# Reading a minibinder's interface with a DUF4783 domain-containing protein

The surface that the starting binder covers is a stretch of β-sheet on its target, a DUF4783 domain-containing protein. Tyrosines, an isoleucine and an asparagine lie there alongside charged side chains. The binder has 76 residues in two helices and meets the sheet mainly through helix 2.

Target sequence: MYFSHSICVKVYDIKLKIIHMRFIKYIFAGMFFLLVCSSSAISQNQDDLPRELITAFKQGNSISLSNFFGERIQLTIQDKEAIYSKSQATQIMAKFFREFPPTGFSKKHVGGKPDARYVIGSLTTTKGSFRVNLYLKNDTGKFVVHQLRIEKN

Starting binder: PSERERERAEWERRLAEFFRRVREMVPRMVRRLLEEMEEAAGGDERLRRALRRMAQRFLNEILDLVDAFYMHLLAQ

Co-folded model of the target and the binder:
């Protein structure tokens, strides 16, 4: 009993240590990769976007947001994707903000060219957080949202 | 529409379709990885909880990078 139990515990402990060392390496490599991606050797341009657009998200103001909609906008919410009119997209966003009242918005990635910009941000709400993707084009000196995607984290 | 406009629109369609498939595939791959790590963790519930949190964070970061790359290409 004593000898047999002691051997089983030793073998099991050795096997667990070997497994944990291998997975610790993968976890460490994954954490290192995330740190490299997060700190990014790639410089990101943080501040080329209209402040009113970000404020509209922070405040849940679909009317203010609609000032950046053109006649047609590709809107994706929770895997439902379609092209909507400005009026339709405004109503959809008003409904979204009523169901998920915003508490904050933070930009995670910003980039693109002067005439075509993108934003990836985090929208926090009273009922959880969402990833928000915005693709904007400069149309005769005014930025217009061409694509808006909202997905729950 | 001109030939250039049609070619651009076709490229944008193919790009969107490719990234749609990538966005569907990535969560499945992360879940498989998490399942392997949880198996290795055995009955260590504290470690299992930590692995699930890390996997969720890892998934969110990958999807952000995938979406950034998509929109970067779209902006070109």
């Amino acid at each position: 009993m004593y000898f047999s139990h002691s051997i089983c515990v030793k073998v099991y402990d050795i096997k667990l240590k070997i497994i944990h060392m291998r997975f610790i390496k993968y976890i460490f490599a994954g954490m290192f990769f995330l740190l490299v991606c997060s700190s990014s050797a790639i410089s990101q341009n943080q501040d080329d976007l209209p402040r009113e657009l970000i404020t509209a998200f922070k405040q849940g103001n679909s009317i203010s947001l609609s000032n950046f909609f053109g006649e047609r906008i590709q809107l994706t919410i929770q895997d439902k994707e379609a092209i909507y009119s400005k009026s339709q997209a405004t109503q959809i966003m008003a409904k979204f903000f009523r169901e998920f009242p915003p508490t904050g918005f933070s930009k995670k990635h910003v980039g693109g060219k002067p005439d075509a910009r993108y934003v990836i941000g985090s929208l926090t709400t009273t009922k959880g957080s969402f990833r928000v993707n915005l693709y904007l084009k400069n149309d005769t000196g005014k930025f217009v949202v061409h694509q808006l995607r909202i997905e729950k984290n | 529409p001109s030939e250039r406009e049609r070619e651009r629109a076709e490229w944008e369609r193919r790009l969107a379709e490719f990234f749609r498939r990538v966005r569907e595939m990535v969560p499945r791959m992360v879940r498989r990885l998490l399942e392997e790590m949880e198996e290795a963790a055995g009955g260590d519930e504290r470690l299992r909880r930590a692995l699930r949190r890390m996997a969720q964070r890892f998934l969110n970061e990958i999807l952000d990078l995938v979406d950034a790359f998509y929109m970067h290409l779209l902006a070109q």

All structures and binding effects here are computed predictions, and experiments might show something different. Each variant carries one binder mutation and is compared with the parent sequence, the best design up to that point.

## Helix 1 and the sheet-facing side of helix 2

Variant 1. Binder Ala41, in helix 1, has no steady contact with the target. Does p.Ala41Leu render the binder less effective at binding?

Prediction: No; it is equally effective, and the parent sequence stays. Leucine also finds no partner. Elsewhere, binder Arg23 gains a salt bridge to target Glu151 and lies against target Arg149, but approaches the like charge of target Arg131.

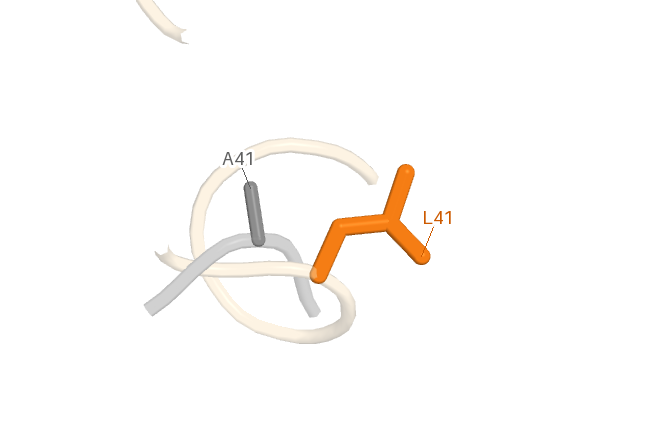
The site of p.Ala41Leu, with the old binder laid onto the new pose, shows the old side chain in gray and the new in orange; target residues, blue in other close-ups, are too distant to draw. Each close-up shows one of several predicted models, with close polar atoms joined by dashes; only those that persist from model to model count as bonds in the text.

Variant 2. Binder Met71, in helix 2, rests on target Tyr118, Ile120 and Asn133. Does the p.Met71Phe variant represent an improvement in binding?

Prediction: Yes, an improvement, and it becomes the parent sequence. The pose shifts, and Phe71 keeps those contacts while adding target Tyr135. Binder Asp67 also moves away from the like charge of target Glu151. A hydrophobic side chain less flexible than methionine probably suits this tyrosine-rich patch.

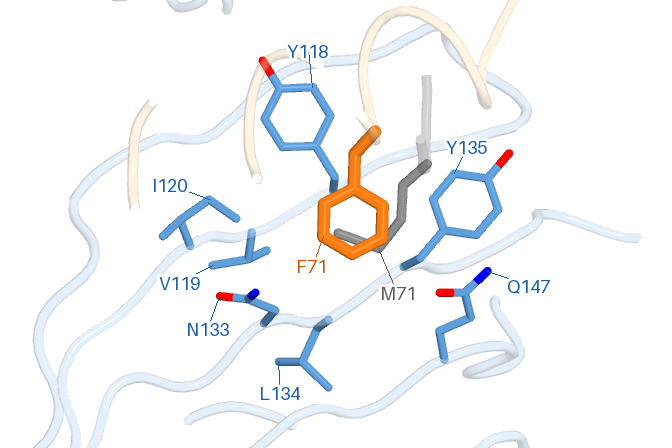
The p.Met71Phe site is shown with target residues including Tyr118, Ile120, Asn133 and Tyr135.

Variant 3. Binder Glu39, in helix 1, makes no lasting target contact. Where does p.Glu39Tyr land relative to the parent sequence?

Prediction: On par, so it is not kept. Although the pose shifts, the tyrosine stays clear of the target, which likely leaves its ring nothing to contribute.

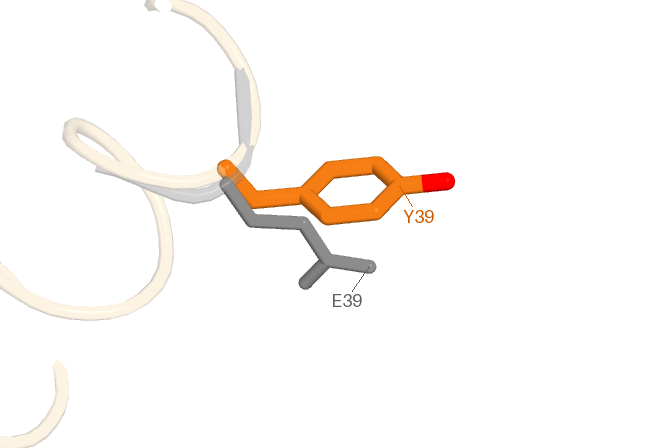
The p.Glu39Tyr site is shown with the old binder superposed on the new pose and no target residue nearby.

Variant 4. Binder Arg21, also in helix 1, lacks a steady partner on the target. Does p.Arg21Met make the binder less effective?

Prediction: No; it is equally effective, and the parent is unchanged. Methionine does not engage the target either. A new contact between binder Phe69 and target Leu35 brings no evident benefit.

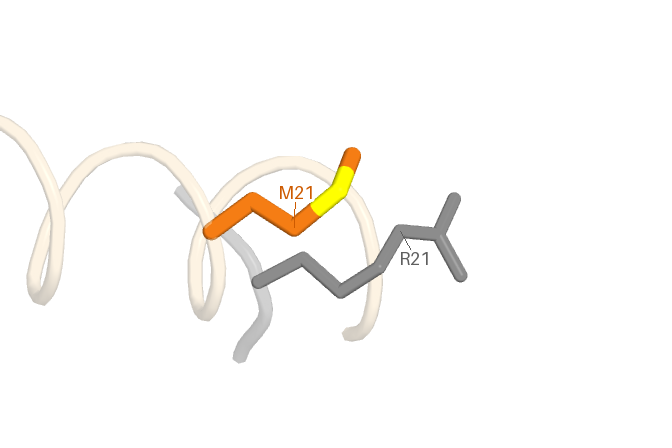
The p.Arg21Met site is shown with no target residue close enough to draw.

## The C-terminal end of helix 2

Variant 5. Binder His72 only grazes target Tyr118. Does p.His72Leu represent an improvement in binding?

Prediction: No; binding is neither better nor worse, and histidine stays. Leucine sits more fully against Tyr118, and binder Tyr70 gains a hydrogen bond to target Gln147, but these additions seem to count for little.

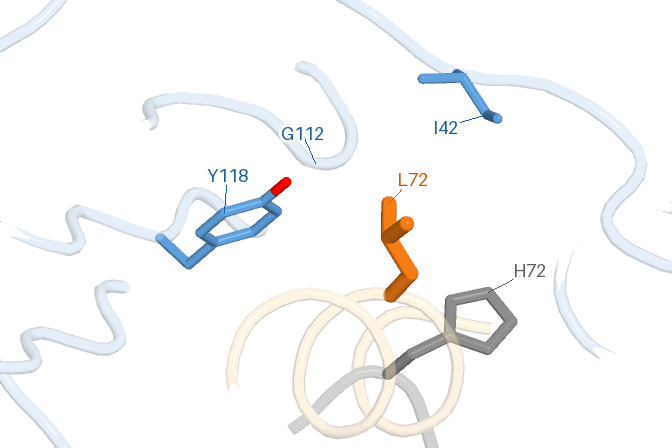
The p.His72Leu site is shown with target Ile42, Gly112 and Tyr118.

Variant 6. Binder Leu65 lies against Phe32, Leu35 and Val36 in the target's helical region. Where does p.Leu65Met land relative to the parent sequence?

Prediction: On par, and it is not carried forward. The pose shifts, placing methionine against target Lys25, Phe28 and Ala29. Binder Glu36 forms a salt bridge with target Lys17, while binder Met37 and Leu51 touch target Lys17 and Ile14, respectively. One set of contacts appears to replace another of similar value.

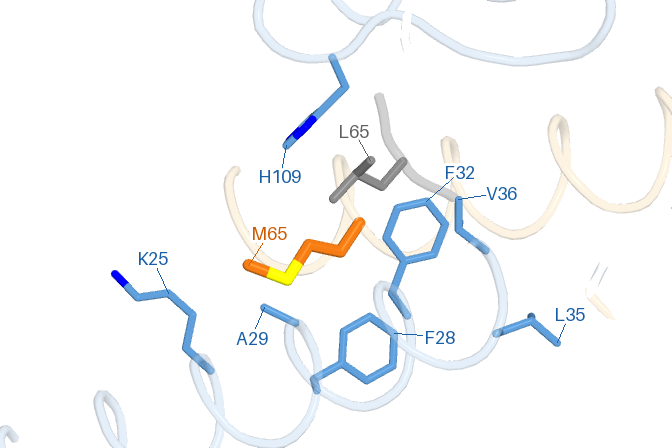
The p.Leu65Met site is shown with target residues including Lys25, Phe28, Ala29, Phe32, Leu35 and Val36.

Variant 7. Binder Phe71 contacts target Tyr118, Ile120, Asn133 and Tyr135. Does p.Phe71Glu render the binder less effective?

Prediction: Yes, far less effective, so Phe71 stays. The binder can no longer be placed reliably on the target, leaving no new contacts to interpret. A likely cause is the cost of stripping water from a carboxylate on a largely nonpolar patch.

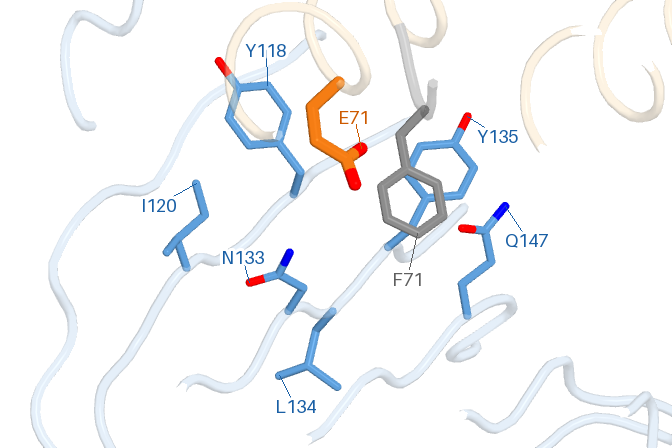
The p.Phe71Glu site is shown with target residues including Tyr118, Ile120, Asn133 and Tyr135.

Variant 8. Binder His72 still makes only glancing contact with target Tyr118. Is p.His72Ser an improvement in binding?

Prediction: No; binding is neither better nor worse, and the parent stands. The smaller serine also just brushes Tyr118, suggesting that the histidine ring contributes little in this parent.

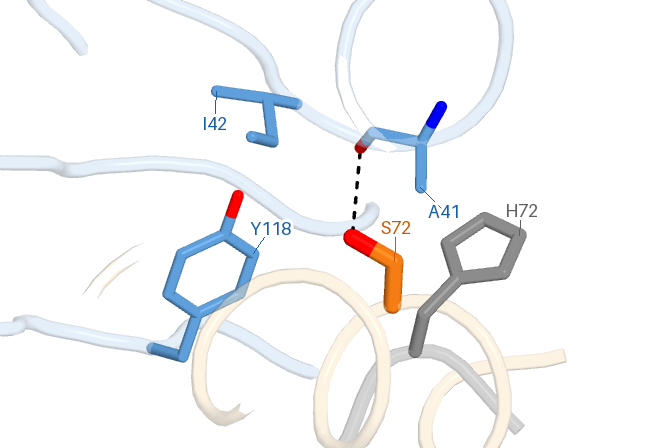
The p.His72Ser site is shown with target Ala41, Ile42 and Tyr118.

Variant 9. Binder Leu74 rests against target Tyr135 and shares a backbone hydrogen bond with it. Where does p.Leu74Trp land relative to the parent sequence?

Prediction: Far below it, so leucine is retained. Tryptophan still touches Tyr135 and reaches target Lys137 and His146, but the pose shifts and the hydrogen bond disappears. The bulky indole probably displaces the end of the helix, at a cost that its wider reach cannot repay.

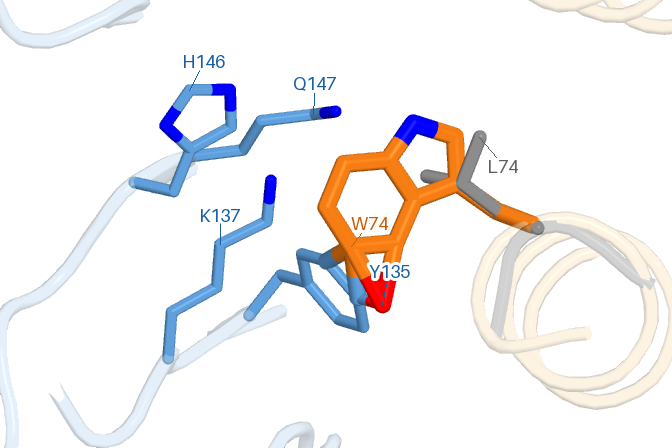
The p.Leu74Trp site, with the old binder laid onto the new pose, is shown with target Tyr135, Lys137, His146 and Gln147.

Variant 10. Binder His72 sits at the edge of contact with target Tyr118. Does p.His72Val make the binder less effective?

Prediction: No; it is equally effective, and is not adopted. In a shifted pose, valine touches the target's Ala41, and binder Tyr70 hydrogen-bonds to target Gln147. Position 72 seems too lightly engaged in this parent for the exchange to matter.

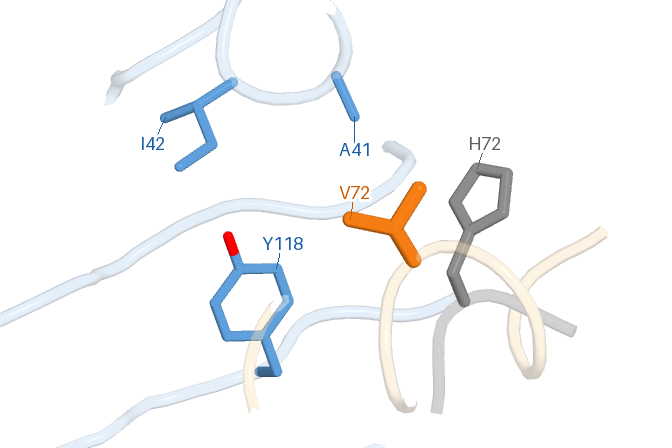
The p.His72Val site is shown with target Ala41, Ile42 and Tyr118.

## Along the length of helix 2

Variant 11. Binder Phe58 has no steady target contact. Does the p.Phe58Glu variant represent an improvement in binding?

Prediction: Yes, an improvement, and the parent sequence now carries both Glu58 and Phe71. The pose shifts, and Glu58 lies against target Met21 while forming salt bridges with target Arg22 and Lys25. Helix 1 joins in: binder Val22 and Val26 meet target Phe28, and binder Met29 meets target Ile24. A polar side chain probably suits this basic stretch better than phenylalanine, helping both binder helices settle against the target's helical region.

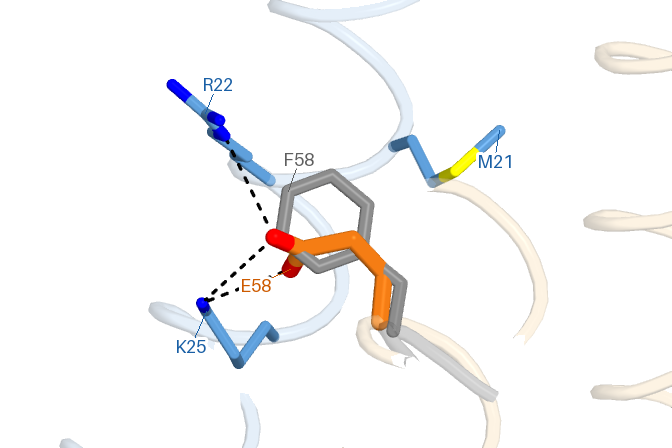
The p.Phe58Glu site, with the old binder laid onto the new pose, is shown with target Met21, Arg22 and Lys25.

Variant 12. Binder Phe71 now touches target Tyr118, Ile120, Asn133, Tyr135 and Gln147. Where does p.Phe71Leu land relative to the new parent sequence?

Prediction: On par, and phenylalanine stays. Leucine keeps only the contacts with the tyrosines, yet that seems sufficient. In this parent, the position apparently needs a well-fitting hydrophobic group, which does not have to be aromatic.

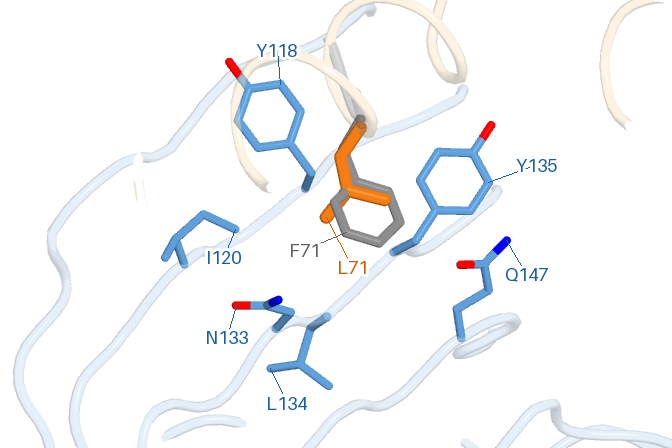
The p.Phe71Leu site is shown with target residues including Tyr118, Ile120, Tyr135 and Gln147.

Variant 13. Binder Leu63 lies along target Arg131 and shares a backbone hydrogen bond with it. Does p.Leu63Asp render the binder less effective?

Prediction: Yes, less effective, so leucine stays. Aspartate keeps the hydrogen bond but loses the packing and forms no salt bridge. Binder Arg23, Gln56 and Asn60 also lose their packing against target Arg149, Asn153 and Arg131, respectively. Another negative charge beside binder Asp64 and Asp67, which already pair with Arg131, may unsettle the whole area.

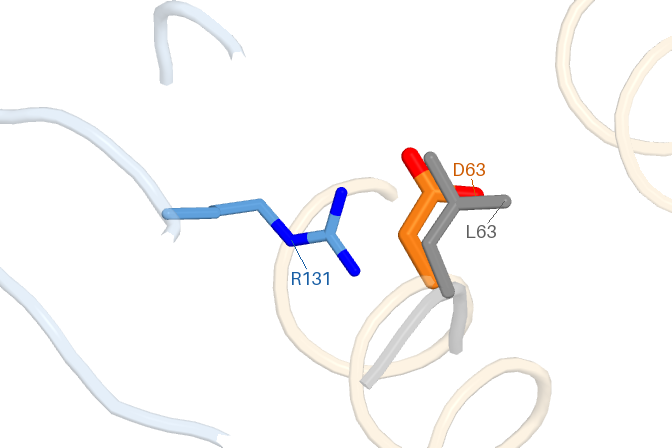
The p.Leu63Asp site is shown beside target Arg131.

## Contacts around the target's helical region

Variant 14. Binder Phe69, in helix 2, nestles against target Met31, Phe32 and Leu35. Does p.Phe69Tyr represent an improvement in binding?

Prediction: No; binding is neither better nor worse, and the parent is kept. Tyrosine preserves the same ring contacts, which probably explains the tolerance. Binder Leu63 loses its packing on target Arg131, and binder His72 its hydrogen bond to target Ser39, without evident cost.

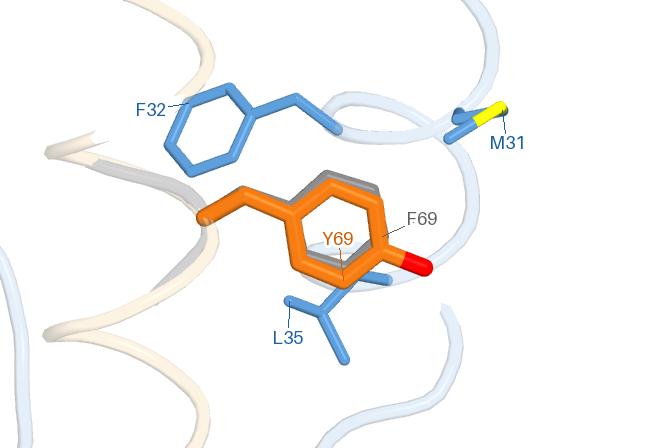
The p.Phe69Tyr site is shown with target Met31, Phe32 and Leu35.

Variant 15. Binder Met29, in helix 1, touches target Ile24. Where does p.Met29Tyr land relative to the parent sequence?

Prediction: On par, so methionine remains. Tyrosine also meets Ile24, apparently offering an equivalent nonpolar surface. Binder Leu33 and Leu63 stop packing against target His20 and Arg131, respectively. Since the latter loss is tolerated again, it is unlikely to explain p.Leu63Asp by itself.

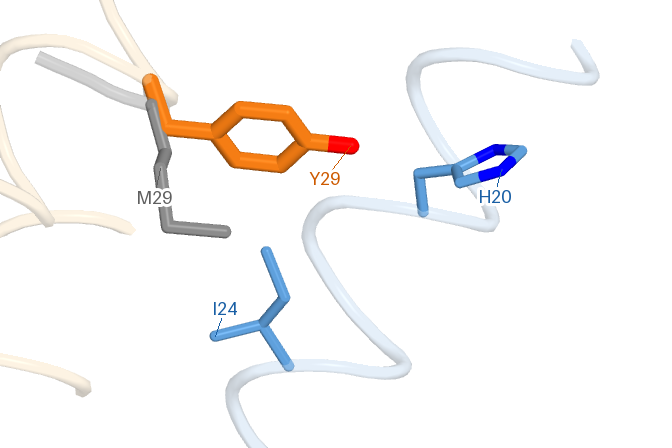
The p.Met29Tyr site is shown with target His20 and Ile24.

Variant 16. In the current parent, binder His72 contacts target Phe32, Leu35 and Tyr118, and hydrogen-bonds to target Ser39 and Tyr118. Does p.His72Val make this binder less effective?

Prediction: Yes, less effective, and histidine is retained. Valine keeps the packing and adds target Ile42, but its side chain cannot form hydrogen bonds. Nearby contacts also rearrange: binder Ala68 trades target His109 for Tyr118, and binder Phe69 leaves target Phe32. New hydrogen bonds from binder Tyr70 and Ala75 to target Gln147 and Lys113 do not compensate. The same mutation was probably neutral in variant 10 because histidine then had little to lose.

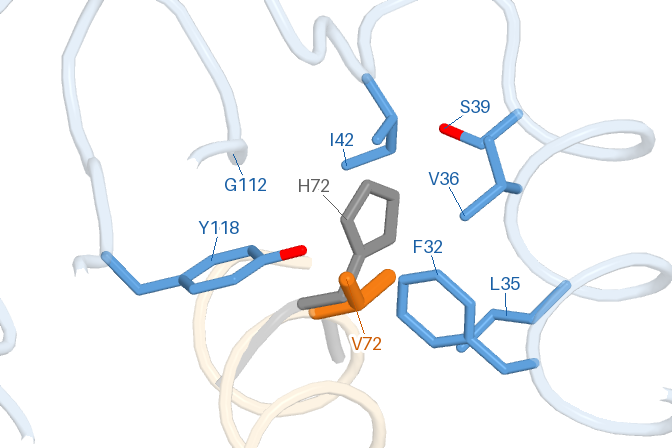
The p.His72Val site is shown with target residues including Phe32, Leu35, Ser39, Ile42 and Tyr118.

Variant 17. Binder Ala40, in helix 1, touches target Ile14. Is p.Ala40Leu an improvement in binding?

Prediction: No; binding is neither better nor worse, and alanine stays. Leucine reaches target Asp13 and Lys17 as well as Ile14, while binder Leu63 loses its packing on target Arg131. The added neighbors are charged and may offer a hydrophobic side chain little.

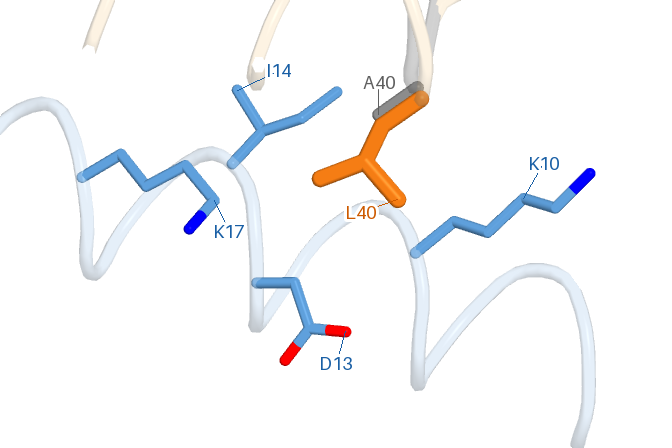
The p.Ala40Leu site is shown with target Lys10, Asp13, Ile14 and Lys17.

Variant 18. Binder Glu58, in helix 2, rests on target Met21 and forms salt bridges with target Arg22 and Lys25. Where does p.Glu58Gln land relative to the parent sequence?

Prediction: On par, and glutamate is kept. Glutamine retains the Met21 contact and hydrogen-bonds to Lys25. The advantage over phenylalanine therefore seems to come from a polar side chain of suitable length, with the charge itself dispensable.

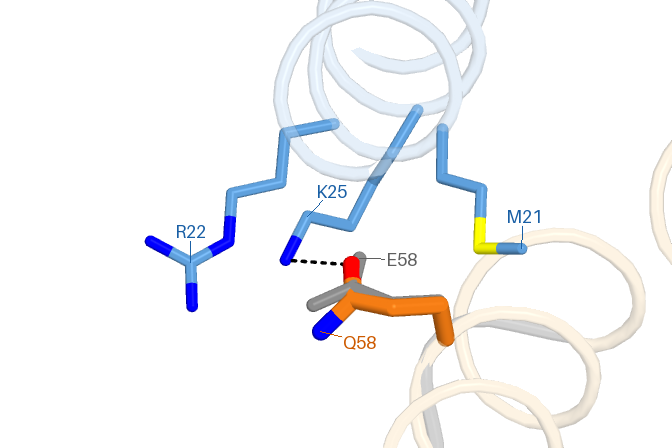
The p.Glu58Gln site is shown with target Met21, Arg22 and Lys25.

## The whole interface

The best design combines p.Met71Phe and p.Phe58Glu. It is predicted to bind far better than the start, and its interface is modelled with confidence.

Final binder: PSERERERAEWERRLAEFFRRVREMVPRMVRRLLEEMEEAAGGDERLRRALRRMAQRELNEILDLVDAFYFHLLAQ

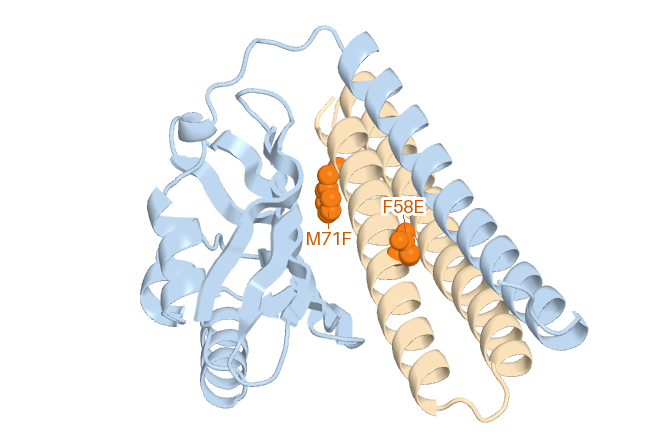
The final complex is shown with the target in pale blue, the binder in pale orange, and the side chains from p.Phe58Glu and p.Met71Phe as orange spheres.

The predictions favor a binder that covers both the target's sheet and its helical region. On the sheet, they favor phenylalanine at binder position 71, with leucine comparable once Glu58 is present, along with Leu74 against target Tyr135 and Leu63 beside target Arg131. Binder Asp64 and Asp67 supply salt bridges there, although no variant tests them.

Along the helical region, the predictions favor glutamate or glutamine at binder position 58, facing target Met21 and Lys25. Binder position 69 accepts phenylalanine or tyrosine, and position 29 methionine or tyrosine. Where binder position 72 bridges the two surfaces, hydrogen-bonding histidine is preferred to valine.

They argue against an acidic side chain at binder position 71 or 63, and against the bulk of tryptophan at 74. Added hydrophobic surface that stays out of the target's reach brings no predicted gain, and a mutation tolerated in one pose needs checking again when the pose changes.